# Substitutions in a minibinder against a molybdopterin synthase sulfur carrier

The target is a bacterial molybdopterin synthase sulfur carrier subunit, which supplies sulfur for molybdenum cofactor biosynthesis.

Target sequence: MAVTVYIPTPFRRATGNRDRVTVAADDVGSLLDTLEQSYATLRGLVRNEHGEVHHHVNIFVNSEGIDALQGLKTPLQDGDEVTIIPALAGGGP

Starting 89-residue binder: PSVFEYYMEQLKAAEAAGNYSSMAELFRSIVNEERLSAEDRFEALFMAGQAVEELIETDPEEKAQLEALADEILDEIKAALEEIDKEAQ

Co-folded model of the target and the binder:
Amino acid sequence: MAVTVYIPTPFRRATGNRDRVTVAADDVGSLLDTLEQSYATLRGLVRNEHGEVHHHVNIFVNSEGIDALQGLKTPLQDGDEVTIIPALAGGGP
Amino acid sequence: PSVFEYYMEQLKAAEAAGNYSSMAELFRSIVNEERLSAEDRFEALFMAGQAVEELIETDPEEKAQLEALADEILDEIKAALEEIDKEAQ
């Protein structure tokens, strides 16, 4: 599945200054595996060393957060847009 | 204003100045600020990194210095994310 991944501005340092990257993946977990293999500096920015998404990083498939879907096992389709964004809930609690 | 709000105002000032020196001073101030929680440090660093990346796009004369600064900010973002995860569990 050819999927477009939107990279948050500060994370572009890890993706060769690209704000968008096309990745072939069947689910969110494999998408992140492929990204981290392609861009080693991205390791530790989205997921911790145990493969868990950081508490202050959100992942959306199109307009839905993966926590409301199937998490890392959320399936992907051609033309899906995956957005990696910080959890900046207005300076949060 | 909160410590975080103070740094967001300092970020606006650094963006208005639009140069390496102002952004680098902001970055160092955030890193040295003991009163910021890990969550607020992450957010401040993320916003600073965003501002530096925008400046790289528009300031060819300081590009190399700004890119080095963006790399430093990214390292600190990674550290803050790890700290947040540890505190959560």

The site spans target Pro8–Ala14, Thr41–Leu45, His54–Val57 and the tail from Pro86 onward, faced mainly by binder helices 3 and 4. All structures and binding changes are predicted, not measured. Each variant alters the binder and is compared with the running best, initially the starting design.

## Phe46Trp/Lys78Arg

A first prediction for Phe46Trp/Lys78Arg suggests that it helps binding. In helix 3, Trp46 retains packing against target Pro8, Pro10, Phe11 and Pro86 but loses Leu88. In helix 4, Arg78 keeps lysine's hydrogen bond to the target Arg43 backbone and adds one to the Thr41 backbone, plausibly because guanidinium offers more donors. Binder Glu67 also gains a salt bridge to target Arg13. Both substitutions are carried forward.

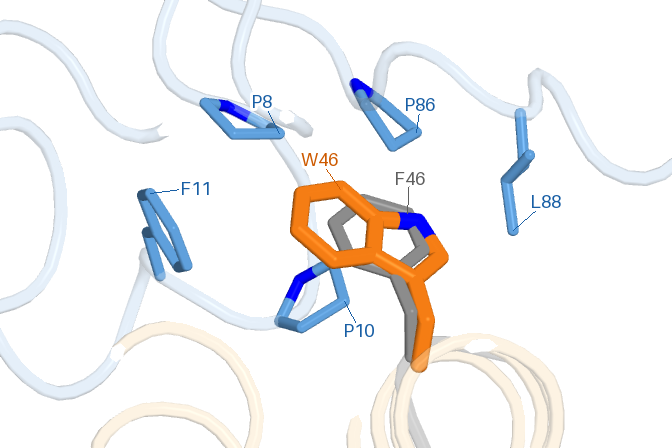
Phe46Trp beside target Pro8, Pro10, Phe11, Pro86 and Leu88, with the old side chain gray, the new one orange and target residues blue. The close-ups each come from a single predicted structure, whose polar contacts are dashed; the discussion ignores those that don't recur across predictions.

## Glu39Lys/Asp85Glu

Given Glu39Lys/Asp85Glu, the model expects greatly diminished binding. Lys39, in helix 3, still lies against target His56. Glu85, in helix 4, preserves hydrogen bonds to target His54 and the His55 backbone but no longer packs against His54. Binder Leu81 also loses target His56, so the longer acid may disturb the local fit, although the charge reversal could contribute.

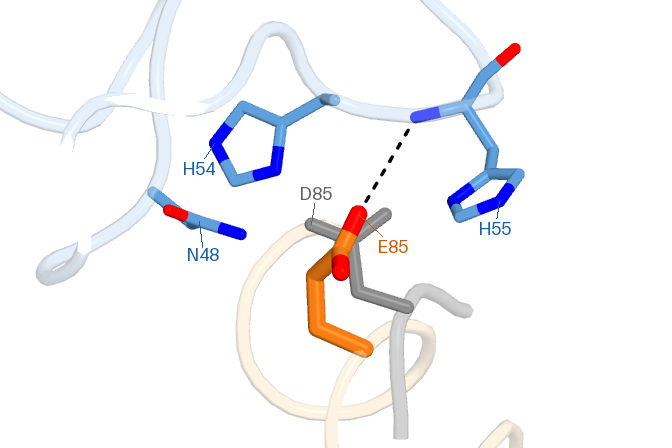
Asp85Glu with target Asn48, His54 and His55.

## Glu39Ser/Glu67Pro

Versus the running best, Glu39Ser/Glu67Pro is predicted to bind about equally well. Ser39 hydrogen-bonds to target His56, while Pro67 in helix 4 gives up the salt bridge to target Arg13. Either that bridge matters little or the changes offset each other. Neither is retained.

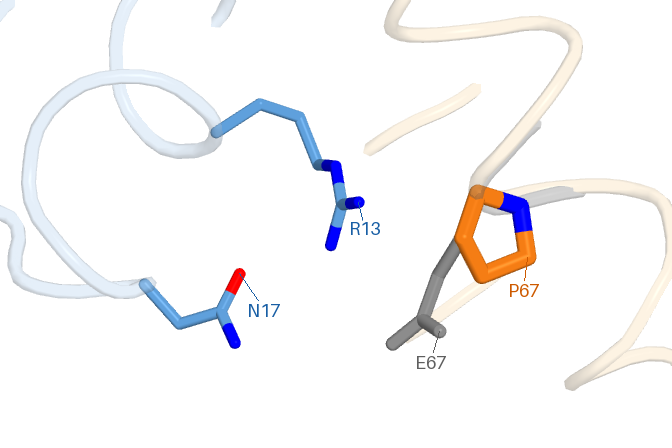
Glu67Pro with target Arg13 and Asn17.

## Glu67Asp/Asp85Gln

Glu67Asp/Asp85Gln appears, in the model, to hurt binding severely. Asp67 still pairs with target Arg13. The longer, neutral Gln85 keeps its bond to the target His55 backbone but loses His54, and binder Leu81 and Ala88 lose target His56 and His55, respectively. Position 85 is the likelier cause.

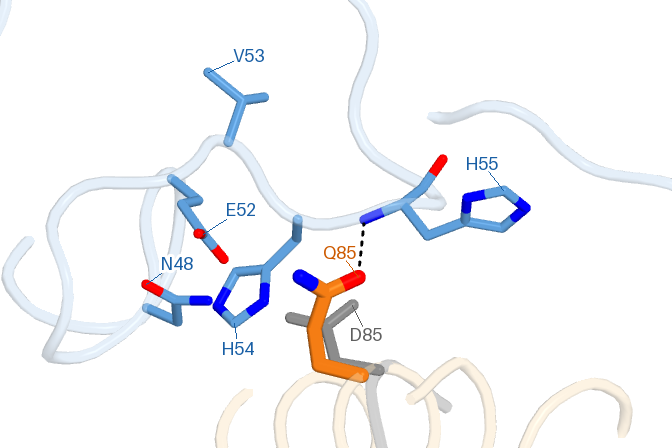
Asp85Gln with target Asn48, Glu52, Val53, His54 and His55.

## Glu82Arg/Asp85Gln

With Glu82Arg/Asp85Gln, expected binding is sharply reduced. No reliable pose emerges, so new contacts cannot be assigned. Both substitutions remove helix 4 acids near target His54, which Glu82 only grazes and Asp85 hydrogen-bonds.

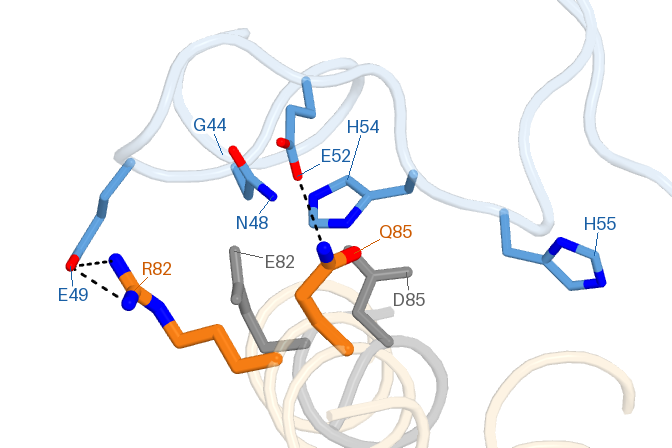
Glu82Arg and Asp85Gln with target Gly44, Asn48, Glu49, Glu52, His54 and His55.

## Trp46Tyr/Glu57Trp

Relative to the running best, Trp46Tyr/Glu57Trp is predicted to bind worse. Tyr46 keeps target Pro10 and Pro86 but loses Pro8 and Phe11; its hydroxyl may suit this nonpolar patch poorly. Trp57, in helix 3, forfeits a salt bridge to target Arg12 and finds no stable partner.

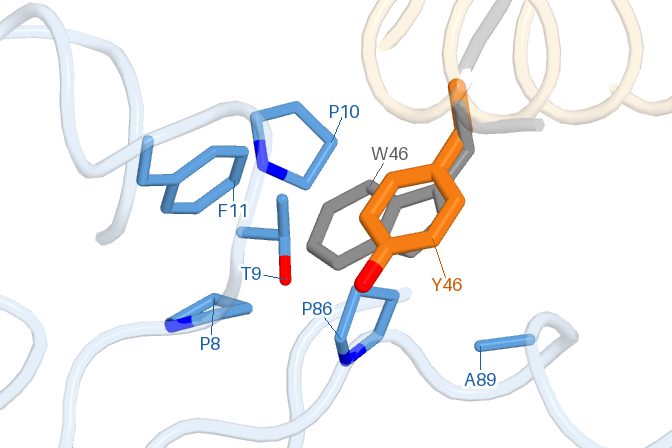
Trp46Tyr with target Pro8, Thr9, Pro10, Phe11, Pro86 and Ala89.

## Asp40Glu/Glu57Gln

Asp40Glu/Glu57Gln seems binding-neutral in the prediction and is not retained. Position 40, in helix 3, has no persistent target contact with either acid. Gln57 merely brushes target Arg12, suggesting that this salt bridge is dispensable and that Tyr46 may explain the preceding loss.

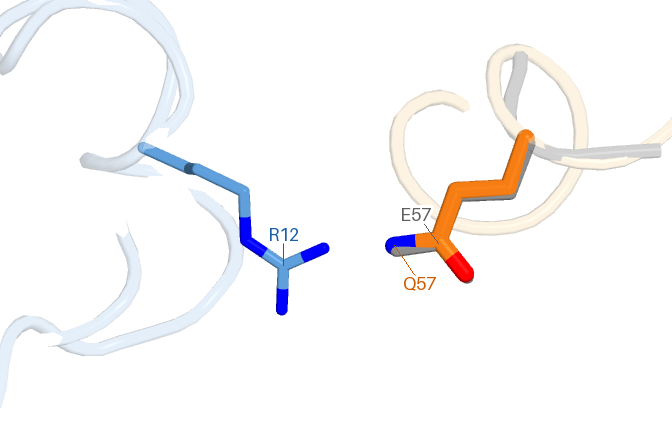
Glu57Gln with target Arg12.

## Phe42Lys/Glu53Pro

Given Phe42Lys/Glu53Pro, the model expects far weaker binding. The complex cannot be placed confidently. Lysine replaces a ring that rests on target His56, Pro86 and Leu88, while proline removes a side chain touching target Thr9 and Arg13 and may distort helix 3. Either could be responsible.

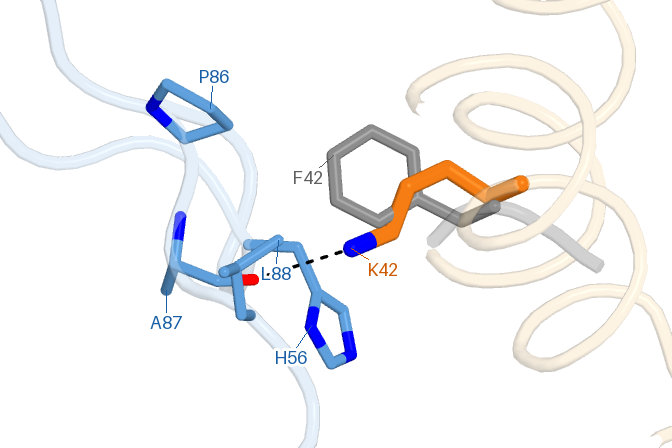
Phe42Lys with target His56, Pro86, Ala87 and Leu88.

## Met47Arg/Asp85Lys

Against the running best, Met47Arg/Asp85Lys is predicted to bind much worse. Again the pose is unresolved. Met47, in helix 3, has no consistent target contact, so suspicion falls on replacing Asp85, which accepts hydrogen bonds at target His54 and His55, with a long cationic donor.

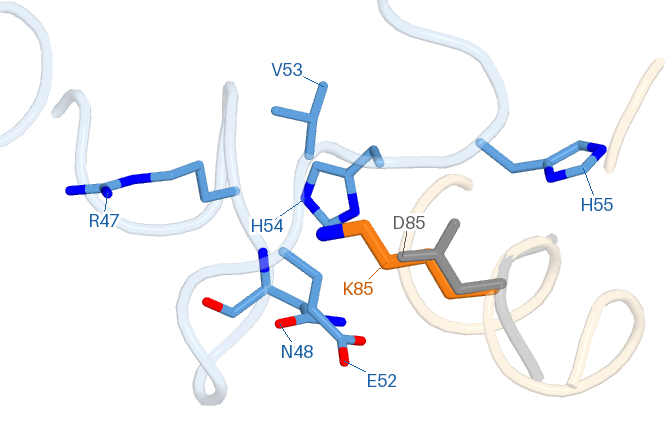
Asp85Lys, laid onto the earlier design's pose, with target Arg47, Asn48, Glu52, Val53, His54 and His55.

## Glu39Ala/Glu82Asp

The prediction for Glu39Ala/Glu82Asp indicates that it helps binding. Ala39 has only slight contact with target His56, and Asp82 lightly touches target Asn48 and His54. Both side chains are shorter, but the contacts do not explain the gain. This variant becomes the running best.

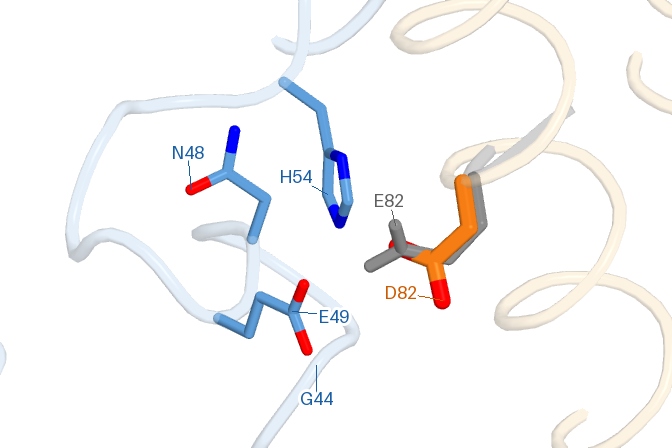
Glu82Asp with target Gly44, Asn48, Glu49 and His54.

## Phe42Ile/Ala70Leu

With Phe42Ile/Ala70Leu, expected binding is greatly diminished. Ile42 retains target His56 but loses Pro86 and Leu88, suggesting that a branched aliphatic group cannot cover the ring's footprint. Leu70, in helix 4, contacts target Arg13 as alanine does, though its bulk may shift the helix: binder Leu74 and Leu81 lose target Leu45 and Val57, respectively.

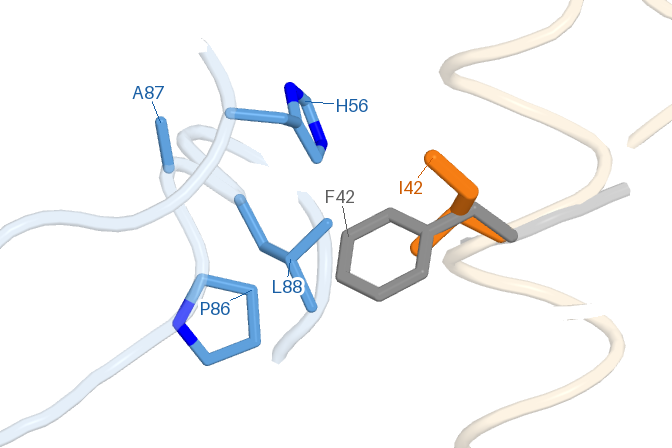
Phe42Ile with target His56, Pro86, Ala87 and Leu88.

## Glu57Gln/Arg78Gln

Versus the running best, Glu57Gln/Arg78Gln binds worse in the model. Gln57 loses target Arg12. Gln78 still lies against target Gly44 and Leu45 but drops the hydrogen bonds to the Thr41 and Arg43 backbone. Because Glu57Gln was tolerated earlier, the shorter, uncharged residue at 78 is the probable cause.

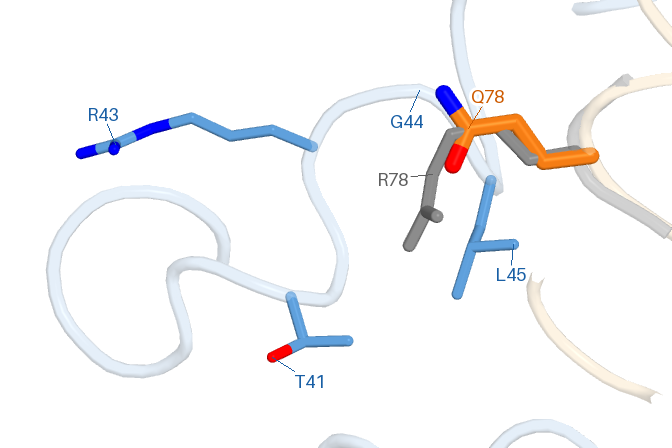
Arg78Gln with target Thr41, Arg43, Gly44 and Leu45.

## Trp46Phe/Ile84Ala

Trp46Phe/Ile84Ala appears to improve predicted binding. The restored Phe46 covers the same target residues as tryptophan, and Ala84 in helix 4 maintains contact with target His56. Binder Ala39 now packs against that histidine too, and binder Glu53 forms a salt bridge with target Arg13. Reduced bulk may allow closer seating, but neither substitution is isolated. Both are carried forward.

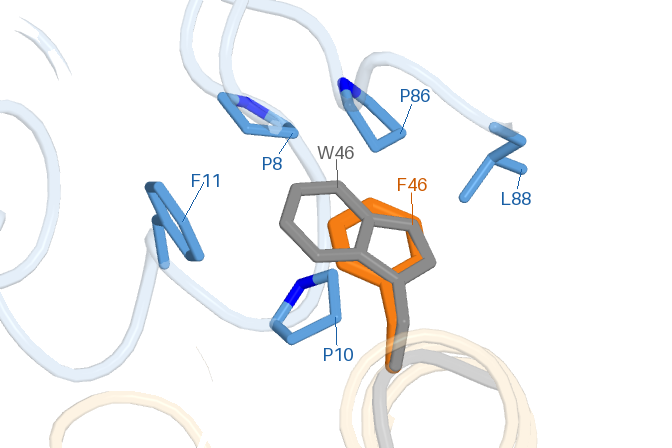
Trp46Phe with target Pro8, Pro10, Phe11, Pro86 and Leu88.

## Phe4Lys/Gln50Glu

Given Phe4Lys/Gln50Glu, the model expects essentially unaltered binding. Lys4, in helix 1, loses target Gly91; Glu50, in helix 3, keeps target Pro10 but loses Thr9. These contacts appear secondary, and the running best stands.

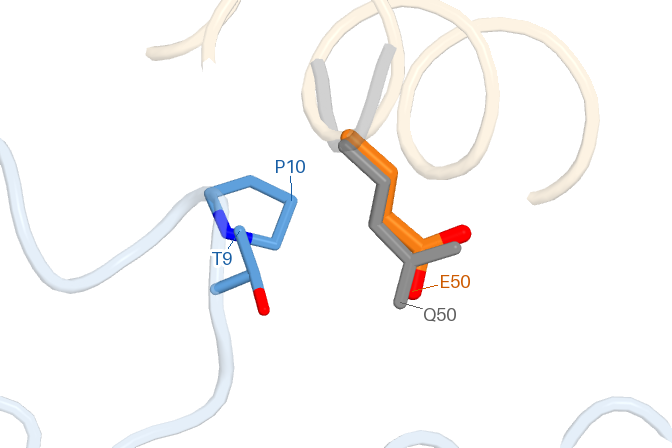
Gln50Glu with target Thr9 and Pro10.

## Lys12Arg/Tyr20Phe

Compared with the running best, Lys12Arg/Tyr20Phe is predicted to bind about as well. These conservative substitutions in helices 1 and 2 have no lasting target contact before or after, and are not retained.

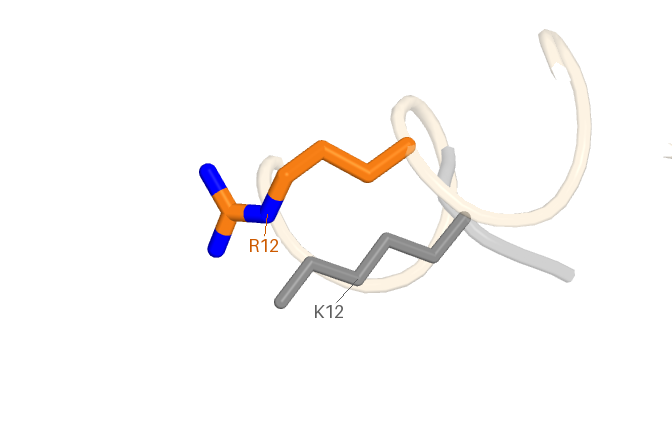
Lys12Arg, with no target residue near enough to draw.

## Asp71Ala/Ile77Ser

Modelling of Asp71Ala/Ile77Ser suggests that it hurts binding. Ala71 removes a salt bridge to target Arg13. Ile77, also in helix 4, lightly touches target Pro10, Phe11 and Leu45, whereas serine reaches only Leu45. Lost charge pairing and a more polar edge to the hydrophobic patch may both contribute.

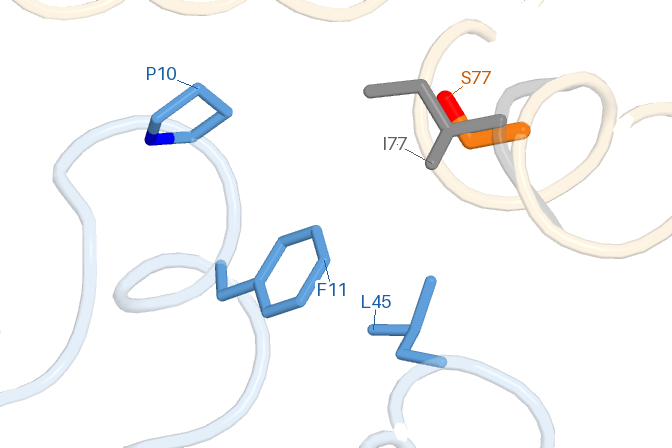
Ile77Ser with target Pro10, Phe11 and Leu45.

## Glu43Lys/Glu83Gln

With Glu43Lys/Glu83Gln, expected binding is about unchanged. Lys43, in helix 3, keeps contact with target Leu88 and exchanges a backbone hydrogen bond at Gly91 for one at Ala89, so the tail seems to accommodate either charge. Position 83, in helix 4, makes no steady contact. Neither substitution is retained.

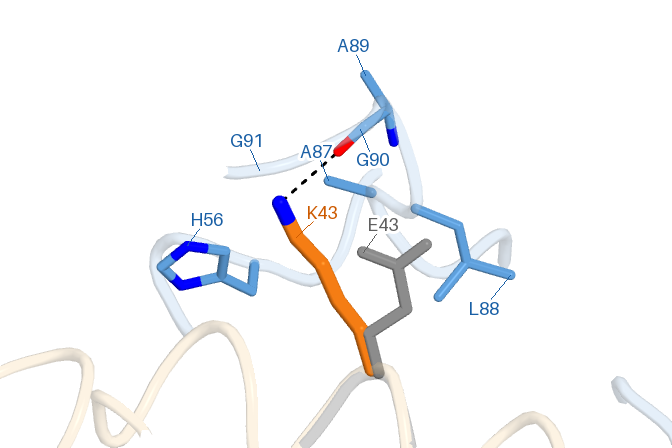
Glu43Lys with target His56 and Ala87 through Gly91.

## Final design and target preferences

The overall best is the Trp46Phe/Ile84Ala variant, which differs from the start by Glu39Ala/Lys78Arg/Glu82Asp/Ile84Ala. It has a confidently modelled interface and is predicted to bind far better than the starting design.

Final sequence: PSVFEYYMEQLKAAEAAGNYSSMAELFRSIVNEERLSAADRFEALFMAGQAVEELIETDPEEKAQLEALADEILDEIRAALDEADKEAQ

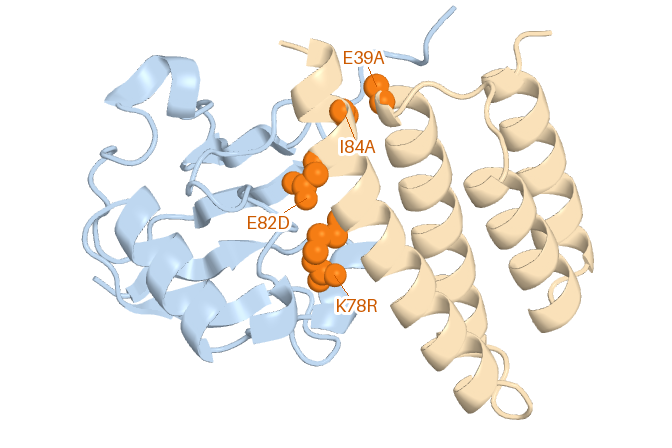
The final complex, with the target pale blue, the binder pale orange and side chains differing from the start as orange spheres.

Although paired substitutions limit attribution, the predictions favor an aromatic center: binder Phe42 against target His56 and Pro86, and binder Phe46, or tryptophan, against target Pro8, Pro10, Phe11 and Pro86. Binder Leu74 and Leu81, which were never varied, extend this packing over target Leu45.

Around that center, they favor binder Arg78 donating hydrogen bonds to the target Thr41 and Arg43 backbone, a short acid at binder position 85 beside target His54 and His55, and binder Glu53 and Asp71 pairing with target Arg13. Alanines at binder positions 39 and 84 suit the flanks of target His56, while positions 43, 50, 57 and 67 appear more permissive.

The predictions most consistently disfavor replacing binder Asp85 or Phe42. On weaker evidence, they also disfavor tyrosine at 46, proline at 53, added bulk at 70, loss of the acid at 71, serine at 77 and glutamine at 78.